Designing a nanobody against a DUF6455 protein from Ruegeria conchae

The starting design is a 121-residue nanobody that finds no reliable position on its target, a DUF6455 domain-containing protein from Ruegeria conchae. Every structure and binding outcome here comes from computation, and none is measured in an assay.

Target sequence: MPQLGRIMPHFHLVQRMARAIGADVVAAHRNGRLEQQDWAQMIHACRGCEWAHACTDWLHKNENVEKAPVACPNRAMFAAIKVGSNG

Starting nanobody: QVQLQESGGGLVQAGGSLRLSCAASGRTSDIDNMGWYRQAPGKERELVATILLGFFLIYADSVRGRFTIARDNAKNTVYLQMNSLNPEDTAVYYCNAYTDDYDGNEDLHYWGQGTQVTVSS

Backbone model:
């Protein structure tokens, strides 16, 4: 079985991805649309991602994009966060 | 600058409990994230529990259900309640605090001196 990555680096990857695609996770939490379990699931999914080591390079090259890359396991969750924050 | 002062460590029997405290002083209004790490001899320092962005709680799998982190914002203090302790929890526990400035700047991390927790069998 592959081992999961460390929690804190993956928290930071999730946060950086959210910023790069304009998904406001703090606002989503305040609105009740992103609870503790959702956030923990996103980090857990990121920890199991086979693409994670390349994700850092992608984030350096992509600062303001509309969607997370197809390889990102949290792509659907990020999309849901963005739809809820249209204002 | 921020100073962190830890307390509450010590020697405890397996199955027992301890409560760690970490009081932050100085320029604490900039601190977004506070938590606890630990390091046992011969091992890498590992996350124990943290409160991120003022609200999001993360626990290491090895302590989930046994440890509880809490923050008293009025006192700028973070607590770690440790229950059902076992010898594998023996380590130096470090308080950590830092800003959530992750958009290309190096995070400014503050660390306590560490407090020893020893769990005897």
């Amino acid at each position: 079985m592959p081992q999961l990555g460390r929690i804190m680096p993956h928290f930071h990857l999730v946060q950086r991805m959210a910023r790069a695609i304009g998904a406001d996770v703090v606002a989503a939490h305040r609105n009740g649309r992103l609870e503790q379990q959702d956030w923990a699931q996103m980090i857990h999914a990121c920890r199991g991602c086979e693409w994670a080591h390349a994700c850092t390079d992608w984030l350096h090259k992509n600062e303001n994009v509309e969607k997370a890359p197809v390889a990102c396991p949290n792509r659907a969750m990020f999309a849901a966060i963005k739809v809820g924050s249209n204002g | 600058q921020v100073q962190l002062q830890e307390s509450g460590g010590g020697l405890v029997q397996a199955g027992g409990s301890l409560r760690l405290s970490c009081a932050a002083s100085g320029r604490t209004s900039d601190i977004d994230n506070m938590g606890w790490y630990r390091q046992a001899p011969g091992k890498e320092r590992e996350l124990v529990a943290t409160i991120l962005l003022g609200f999001f709680l993360i626990y290491a799998d090895s302590v989930r259900g046994r440890f509880t982190i809490a923050r008293d914002n009025a006192k700028n203090t973070v607590y770690l309640q440790m229950n059902s302790l076992n010898p594998e929890d023996t380590a130096v526990y470090y308080c950590n605090a830092y800003t959530d400035d992750y958009d290309g700047n190096e995070d400014l991390h503050y660390w306590g001196q560490g407090t020893q927790v020893t769990v005897s069998s």

Residues are numbered sequentially along each chain, not by an antibody scheme. All replacements are in the nanobody, and each variant is compared with the baseline, the best design so far.

1. The first variant changes L to Y at position 53 in CDR2, with Y to M at 98 and Y to Q at 102 in CDR3. None has a defined contact yet. Is this affinity-enhancing, affinity-reducing or neutral? Affinity-reducing, by prediction. The nanobody still has no dependable placement, so contacts cannot explain the drop.

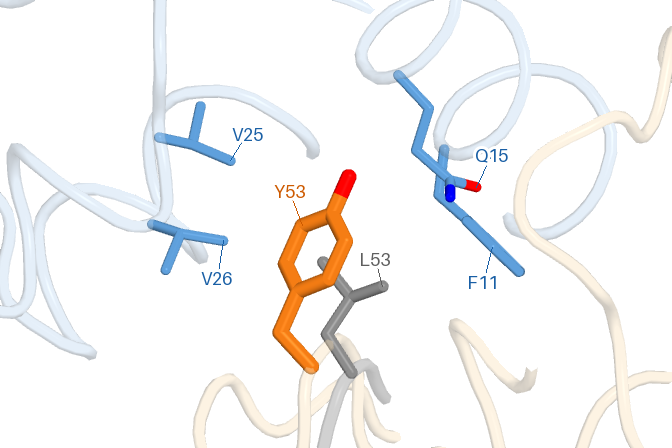
L to Y at position 53 near target F11, Q15, V25 and V26, with the old side chain gray, the new one orange and target residues blue. Dashes in these pictures mark polar contacts in a single prediction; the text counts only contacts that most of the models share.

2. With F to P at position 55 in CDR2 and Y to N at 102 in CDR3, neither having a known partner, is the variant a poorer binder? Yes, it is predicted to be poorer. Two aromatic rings are gone, but with the pose still uncertain, neither loss can be blamed.

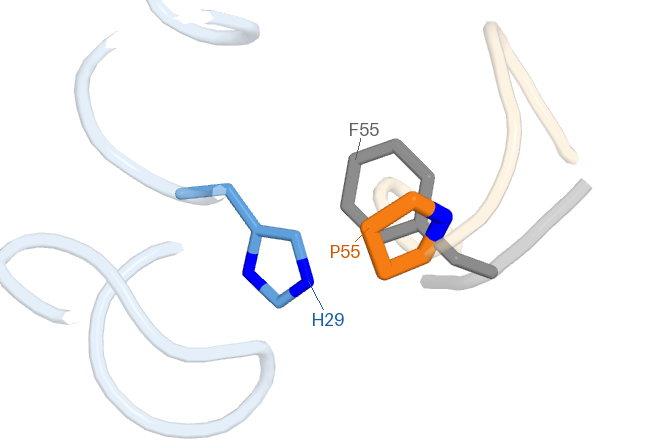
F to P at position 55, with target H29.

3. What do L to P at position 53, D to E at 100 and Y to F at 102, all without established contacts, do to the complex? They weaken it in the model, and no clear interface forms. Proline may constrain CDR2 unfavorably, though the CDR3 replacements could also be responsible.

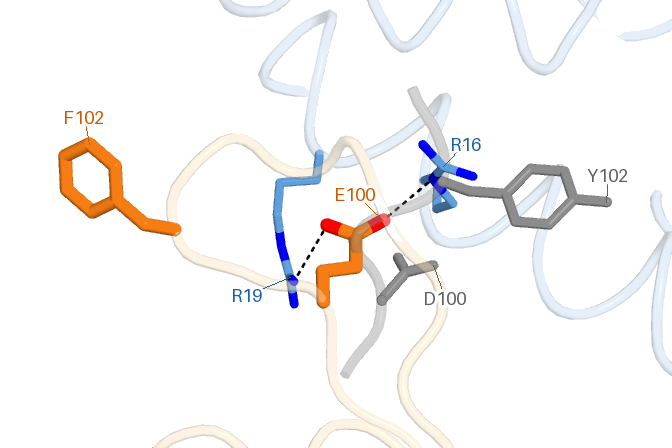
D to E at position 100 and Y to F at 102 near target R16 and R19, with the old binder laid onto the new pose.

4. What affinity change is expected from L to I at position 53 alone, where the leucine has no assigned partner? None to speak of. The replacement preserves size and hydrophobicity, and the placement remains unresolved. The starting design stays the baseline.

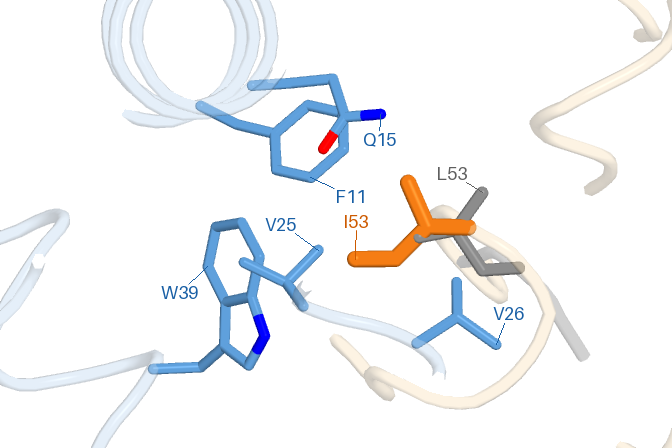
L to I at position 53, with target F11, Q15, V25, V26 and W39.

5. Three CDR2 residues with no settled contacts change together: F to N at position 55, F to P at 56 and I to F at 58. Is the binder better, worse or equivalent? Worse, the model predicts. The loop gives up hydrophobic surface overall, but there is still no trustworthy interface from which to read a cause.

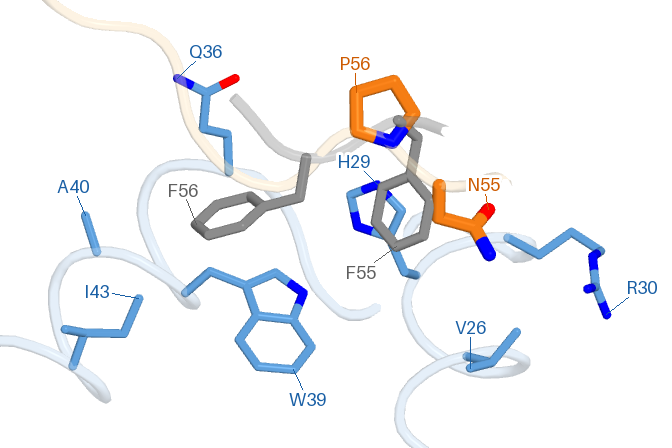
F to P at position 56 and F to N at 55, with target residues including V26, H29, Q36 and W39.

6. Are T to Y at position 50, L to M at 52 and I to Y at 58, also in CDR2 and without defined partners, a gain or a loss? Seemingly a large predicted gain, and all three enter the baseline. A definite pose emerges, with Y50 against target M8, M52 against target F11 and W39, and Y58 against target I7. Broad rings and a flexible methionine plausibly suit this hydrophobic helical surface, though their separate shares are unknown.

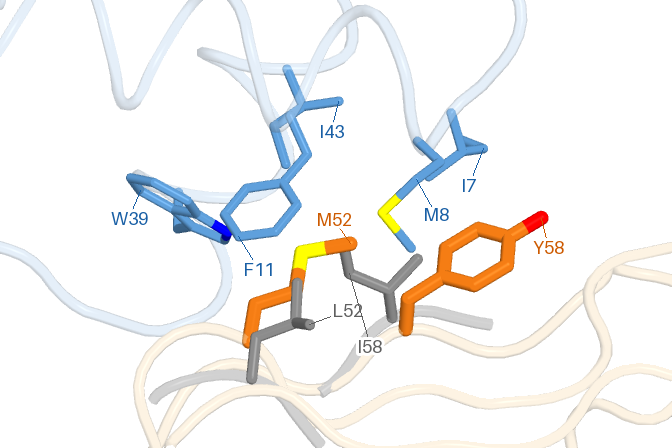
L to M at position 52 and I to Y at 58, with target I7, M8, F11, W39 and I43.

7. Y50 rests on target M8, F55 meets target V26 and H29, and L108 in CDR3 has no steady partner. How do Y to N at position 50, F to I at 55 and L to R at 108 affect affinity? They are predicted to reduce it. N50 reaches target M8 and F11, I55 keeps the old contacts and adds a backbone hydrogen bond to target Q36, and R108 stays free. However, binder L47 loses target I7 and binder H109 loses target H12. Small, polar asparagine may be a poor substitute for the ring. The baseline stands.

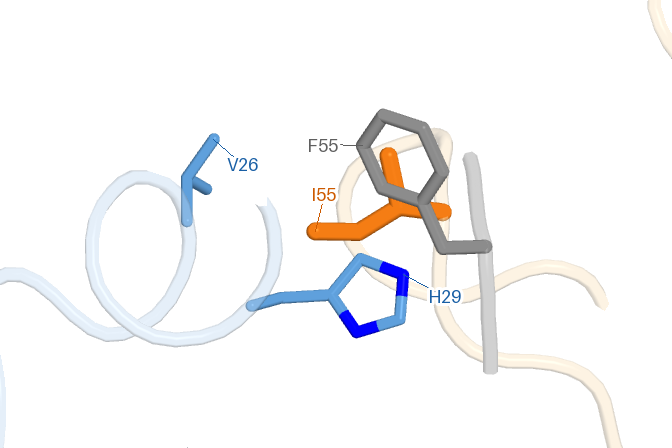
F to I at position 55, with target V26 and H29.

8. This variant changes M to V at position 52, Y to V at 58 and Y to Q at 98. The old residues touch target F11 and W39, target I7, and target H12 and Q15, respectively. Is it a poorer binder? Yes, far poorer by prediction, and the pose is no longer reliable. Shrinking three contact residues at once probably leaves too little surface to anchor the nanobody.

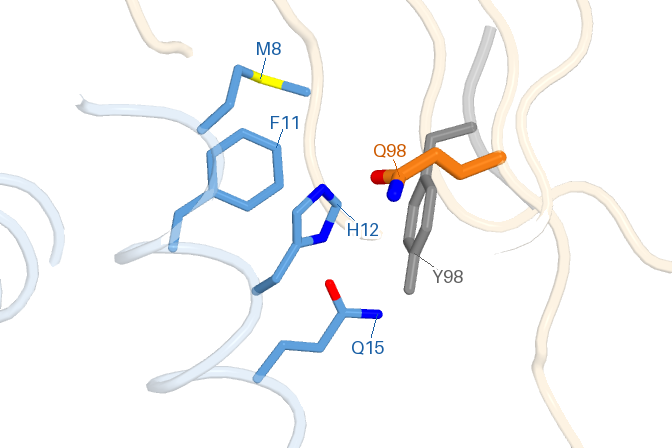
Y to Q at position 98, with target M8, F11, H12 and Q15.

9. Y58 lies on target I7, Y98 on target H12 and Q15, and H109 on target M8 and H12, hydrogen-bonding to the latter. What do Y to K at position 58, Y to N at 98 and H to Y at 109 do to the complex? They weaken the modelled complex. K58 touches target I7 and F11, Y109 keeps target H12, and N98 only grazes it. The pose shifts, adding hydrogen bonds to target Q15 and R16 but costing binder L47 its contact with target I7 and binder D100 its salt bridge to target R19. The new bonds apparently do not compensate.

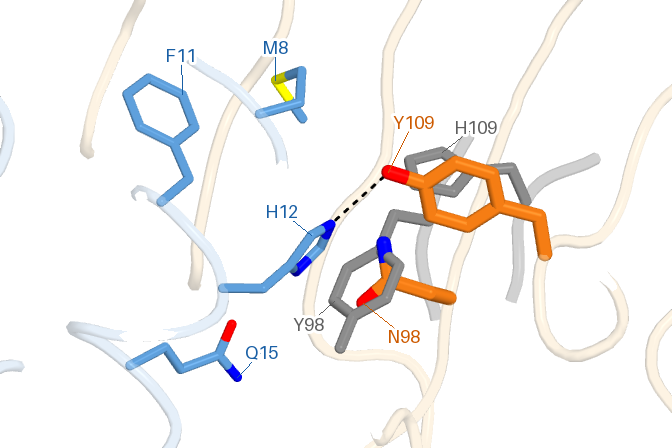
H to Y at position 109 and Y to N at 98, with target M8, F11, H12 and Q15.

10. What affinity change is expected from F to V at position 55, where the ring meets target V26 and H29? An increase, and V55 joins the baseline. Valine keeps both contacts and gains a backbone hydrogen bond to target Q36, although binder H109 loses target M8 and its hydrogen bond to target H12. A smaller side chain probably lets the backbone settle closer, consistent with isoleucine making the same bond.

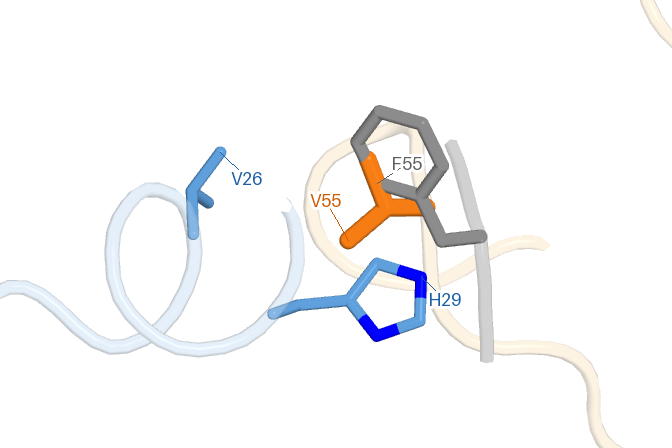
F to V at position 55, with target V26 and H29.

11. In CDR3, D103 has no steady partner, while G104 and N105 just brush target R16. With D to S at position 103, G to D at 104 and N to G at 105, is the binder better, worse or equivalent? Equivalent in the prediction. None of the new residues holds a contact, suggesting that this stretch contributes little.

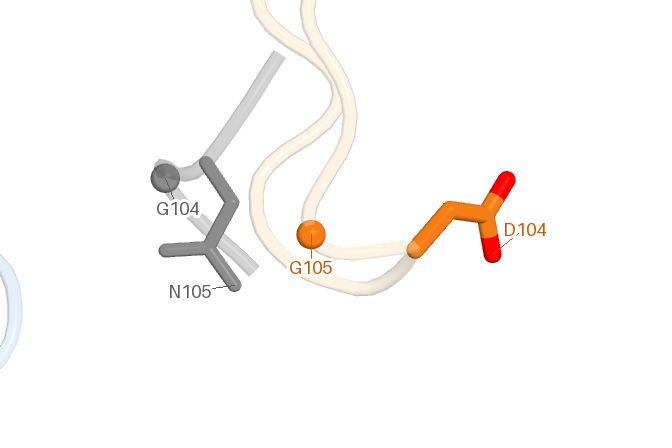
N to G at position 105 and G to D at 104, with the old binder laid onto the new pose and no target residue close enough to draw.

12. Are Y to F at position 98, which touches target H12, and N to S at 105, which skims target R16, a gain or a loss? Seemingly neither, as computed. F98 meets target M8, H12 and Q15, and S105 contacts target H60 with a backbone hydrogen bond. Other contacts come and go, with binder M52 losing target I43 and binder L53 losing target F11. The hydroxyl at 98 appears dispensable, and the baseline is unchanged.

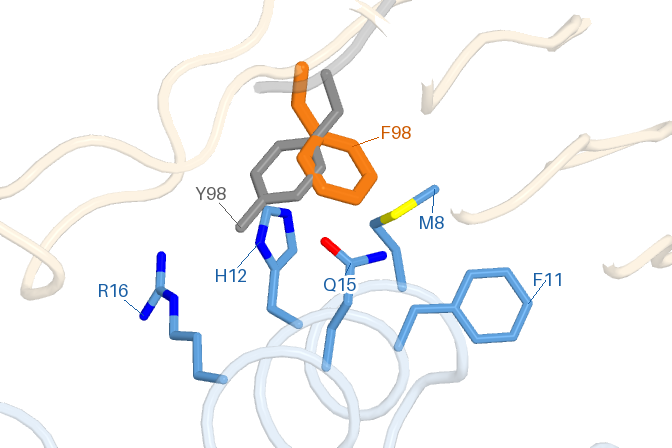
Y to F at position 98, with target M8, F11, H12, Q15 and R16.

13. Does D to R at position 103, which has no lasting target contact, enhance affinity, reduce it or leave it alone? The predicted effect is neutral. Arginine finds no partner either, which probably explains why even a charge reversal is tolerated.

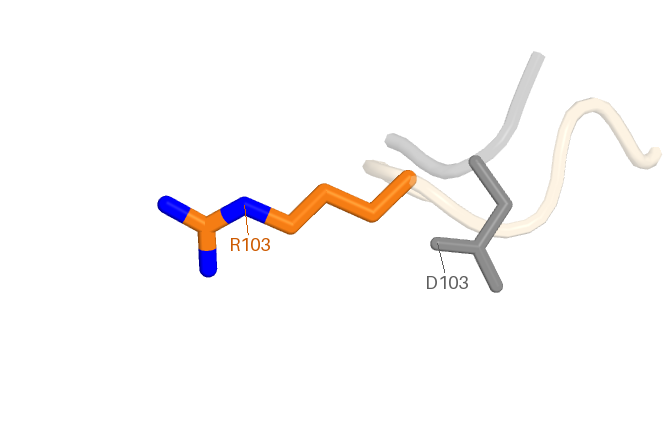
D to R at position 103, with no target residue close enough to draw.

14. Y50 covers target M8, Y58 covers target I7, and V55 touches target V26 and H29 while bonding to Q36. Do Y to T at position 50, V to F at 55 and Y to M at 58 make a poorer binder? Yes, a far poorer one in the model. T50 touches target F11 instead of M8, F55 lacks the backbone bond, and M58 reaches target I7 and I43. Binder N33 and L53 both lose target F11. Undoing the favorable valine likely explains part of the drop, and the missing tyrosines may add to it.

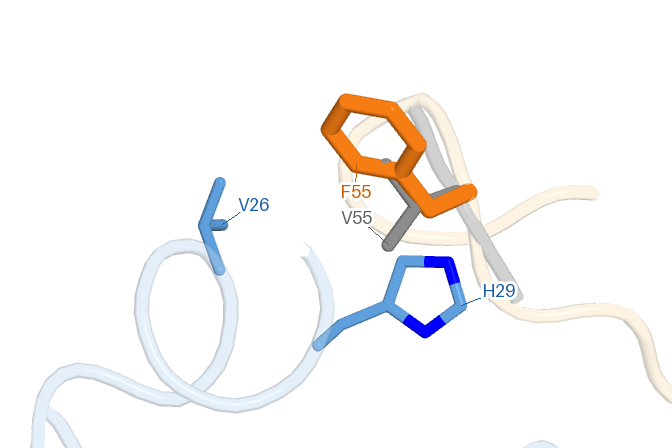
V to F at position 55, with target V26 and H29.

15. What does D to I at position 100, whose aspartate forms a salt bridge with target R19, do to the strength of the complex? Nothing notable is predicted. I100 lies against target Q15 and R16, and binder N33 gains a hydrogen bond to target Q15, while binder M52 loses target I43 and binder N33 and L53 lose target F11. The gains seem to offset the losses, salt bridge included. The replacement is not kept.

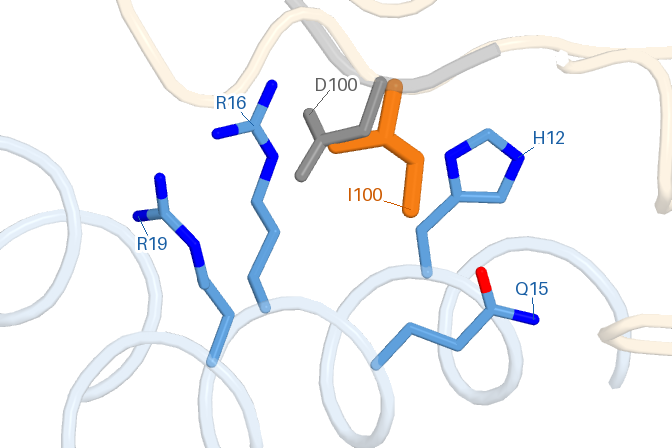
D to I at position 100, with target H12, Q15, R16 and R19.

16. What affinity change is expected from D to Q at position 101 and Y to L at 102, neither of which steadily touches the target? Essentially none. Q101 grazes target R19, L102 rests against it, and binder D100 gains a salt bridge to target R16. These contacts may be too exposed to add much, and the baseline stays.

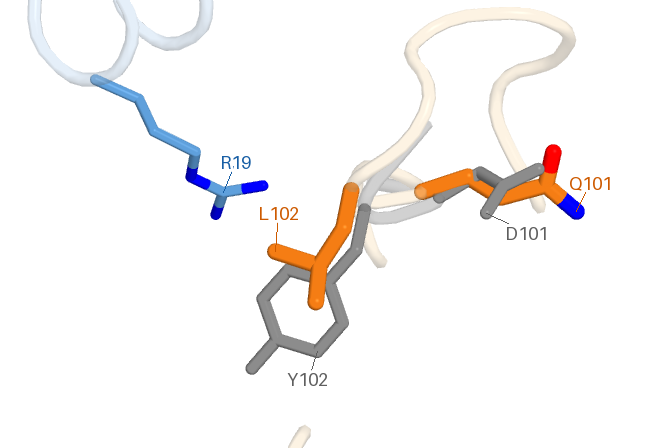
Y to L at position 102 and D to Q at 101, with target R19.

17. D100 pairs with target R19, and Y102 has no steady partner. With D to I at position 100 and Y to Q at 102, is the binder better, worse or equivalent? Better, by prediction, and both enter the baseline. I100 now spans target Q15, R16 and R19, plausibly along their hydrocarbon stems, while Q102 only brushes R19. Binder N33 gains a hydrogen bond to target Q15, and binder H109 loses target H12. Since I100 alone is neutral, the gain needs Q102, either by itself or by helping the isoleucine settle.

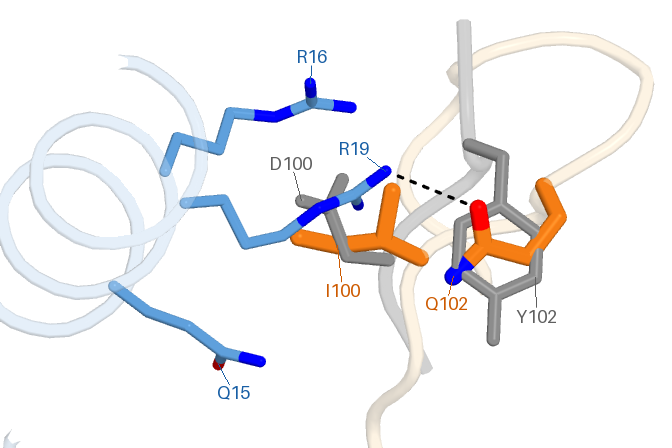
D to I at position 100 and Y to Q at 102, with target Q15, R16 and R19.

18. Y50 sits on target M8, and V55 meets target V26, H29 and Q36. Are Y to G at position 50 and V to I at 55 a gain or a loss? Seemingly a large predicted loss. I55 preserves the valine's contacts, but G50 holds none. Binder N33 and L53 lose target F11, and binder M52 loses target I43. Removing the ring is the likelier cause, since it may also support neighboring contacts, but the replacements are not tested separately.

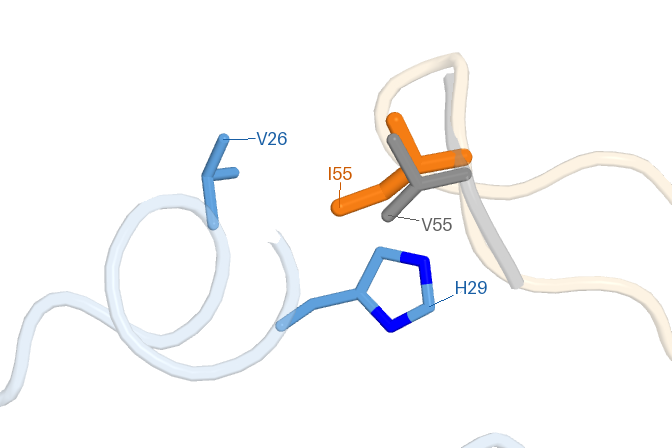
V to I at position 55, with target V26 and H29.

The best design is variant 17, which carries Y50, M52, V55, Y58, I100 and Q102. It is predicted to bind far better than the starting nanobody, with a confidently modelled interface.

Final nanobody: QVQLQESGGGLVQAGGSLRLSCAASGRTSDIDNMGWYRQAPGKERELVAYIMLGVFLYYADSVRGRFTIARDNAKNTVYLQMNSLNPEDTAVYYCNAYTIDQDGNEDLHYWGQGTQVTVSS

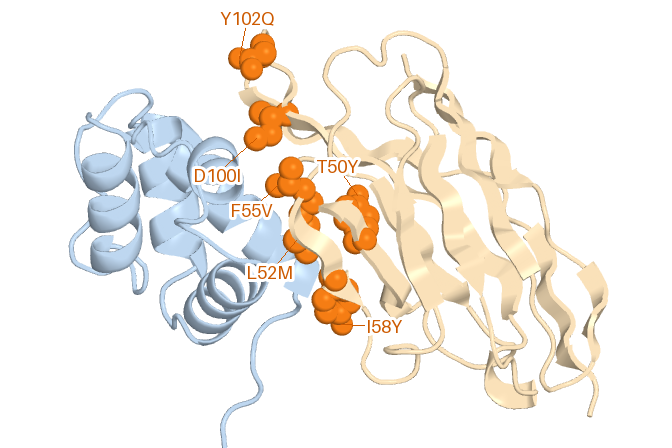
The whole final complex, with the target pale blue, the binder pale orange and side chains that differ from the start as orange spheres.

What does this target want from a binder? The predictions favor hydrophobic coverage of its helices, mainly by CDR2. Tyrosines at binder positions 50 and 58 cover target M8 and I7, assisted by framework L47. Binder M52 and L53 meet target F11 and W39, and binder F56 lies against target V25, H29, L34 and W39. Position 55 favors compact valine over phenylalanine, with backbone hydrogen bonds from binder V55 and L57 to target Q36.

In CDR3, the predictions favor an aromatic ring at 98 beside target H12, and isoleucine at 100, accompanied by glutamine at 102, along target Q15, R16 and R19. Polar contacts complete the modelled interface: binder N33 with target Q15, binder E44 with target R6, and binder N105 and D107 with target R16. Positions 101 and 103 to 105 tolerate the replacements tried.

The changes to avoid are a return to phenylalanine at 55 and the loss of the rings at 50, 58 or 98. Every variant that removes one of those rings is predicted to bind worse, though always alongside other replacements. Extra hydrogen bonds or salt bridges do not by themselves ensure a predicted gain.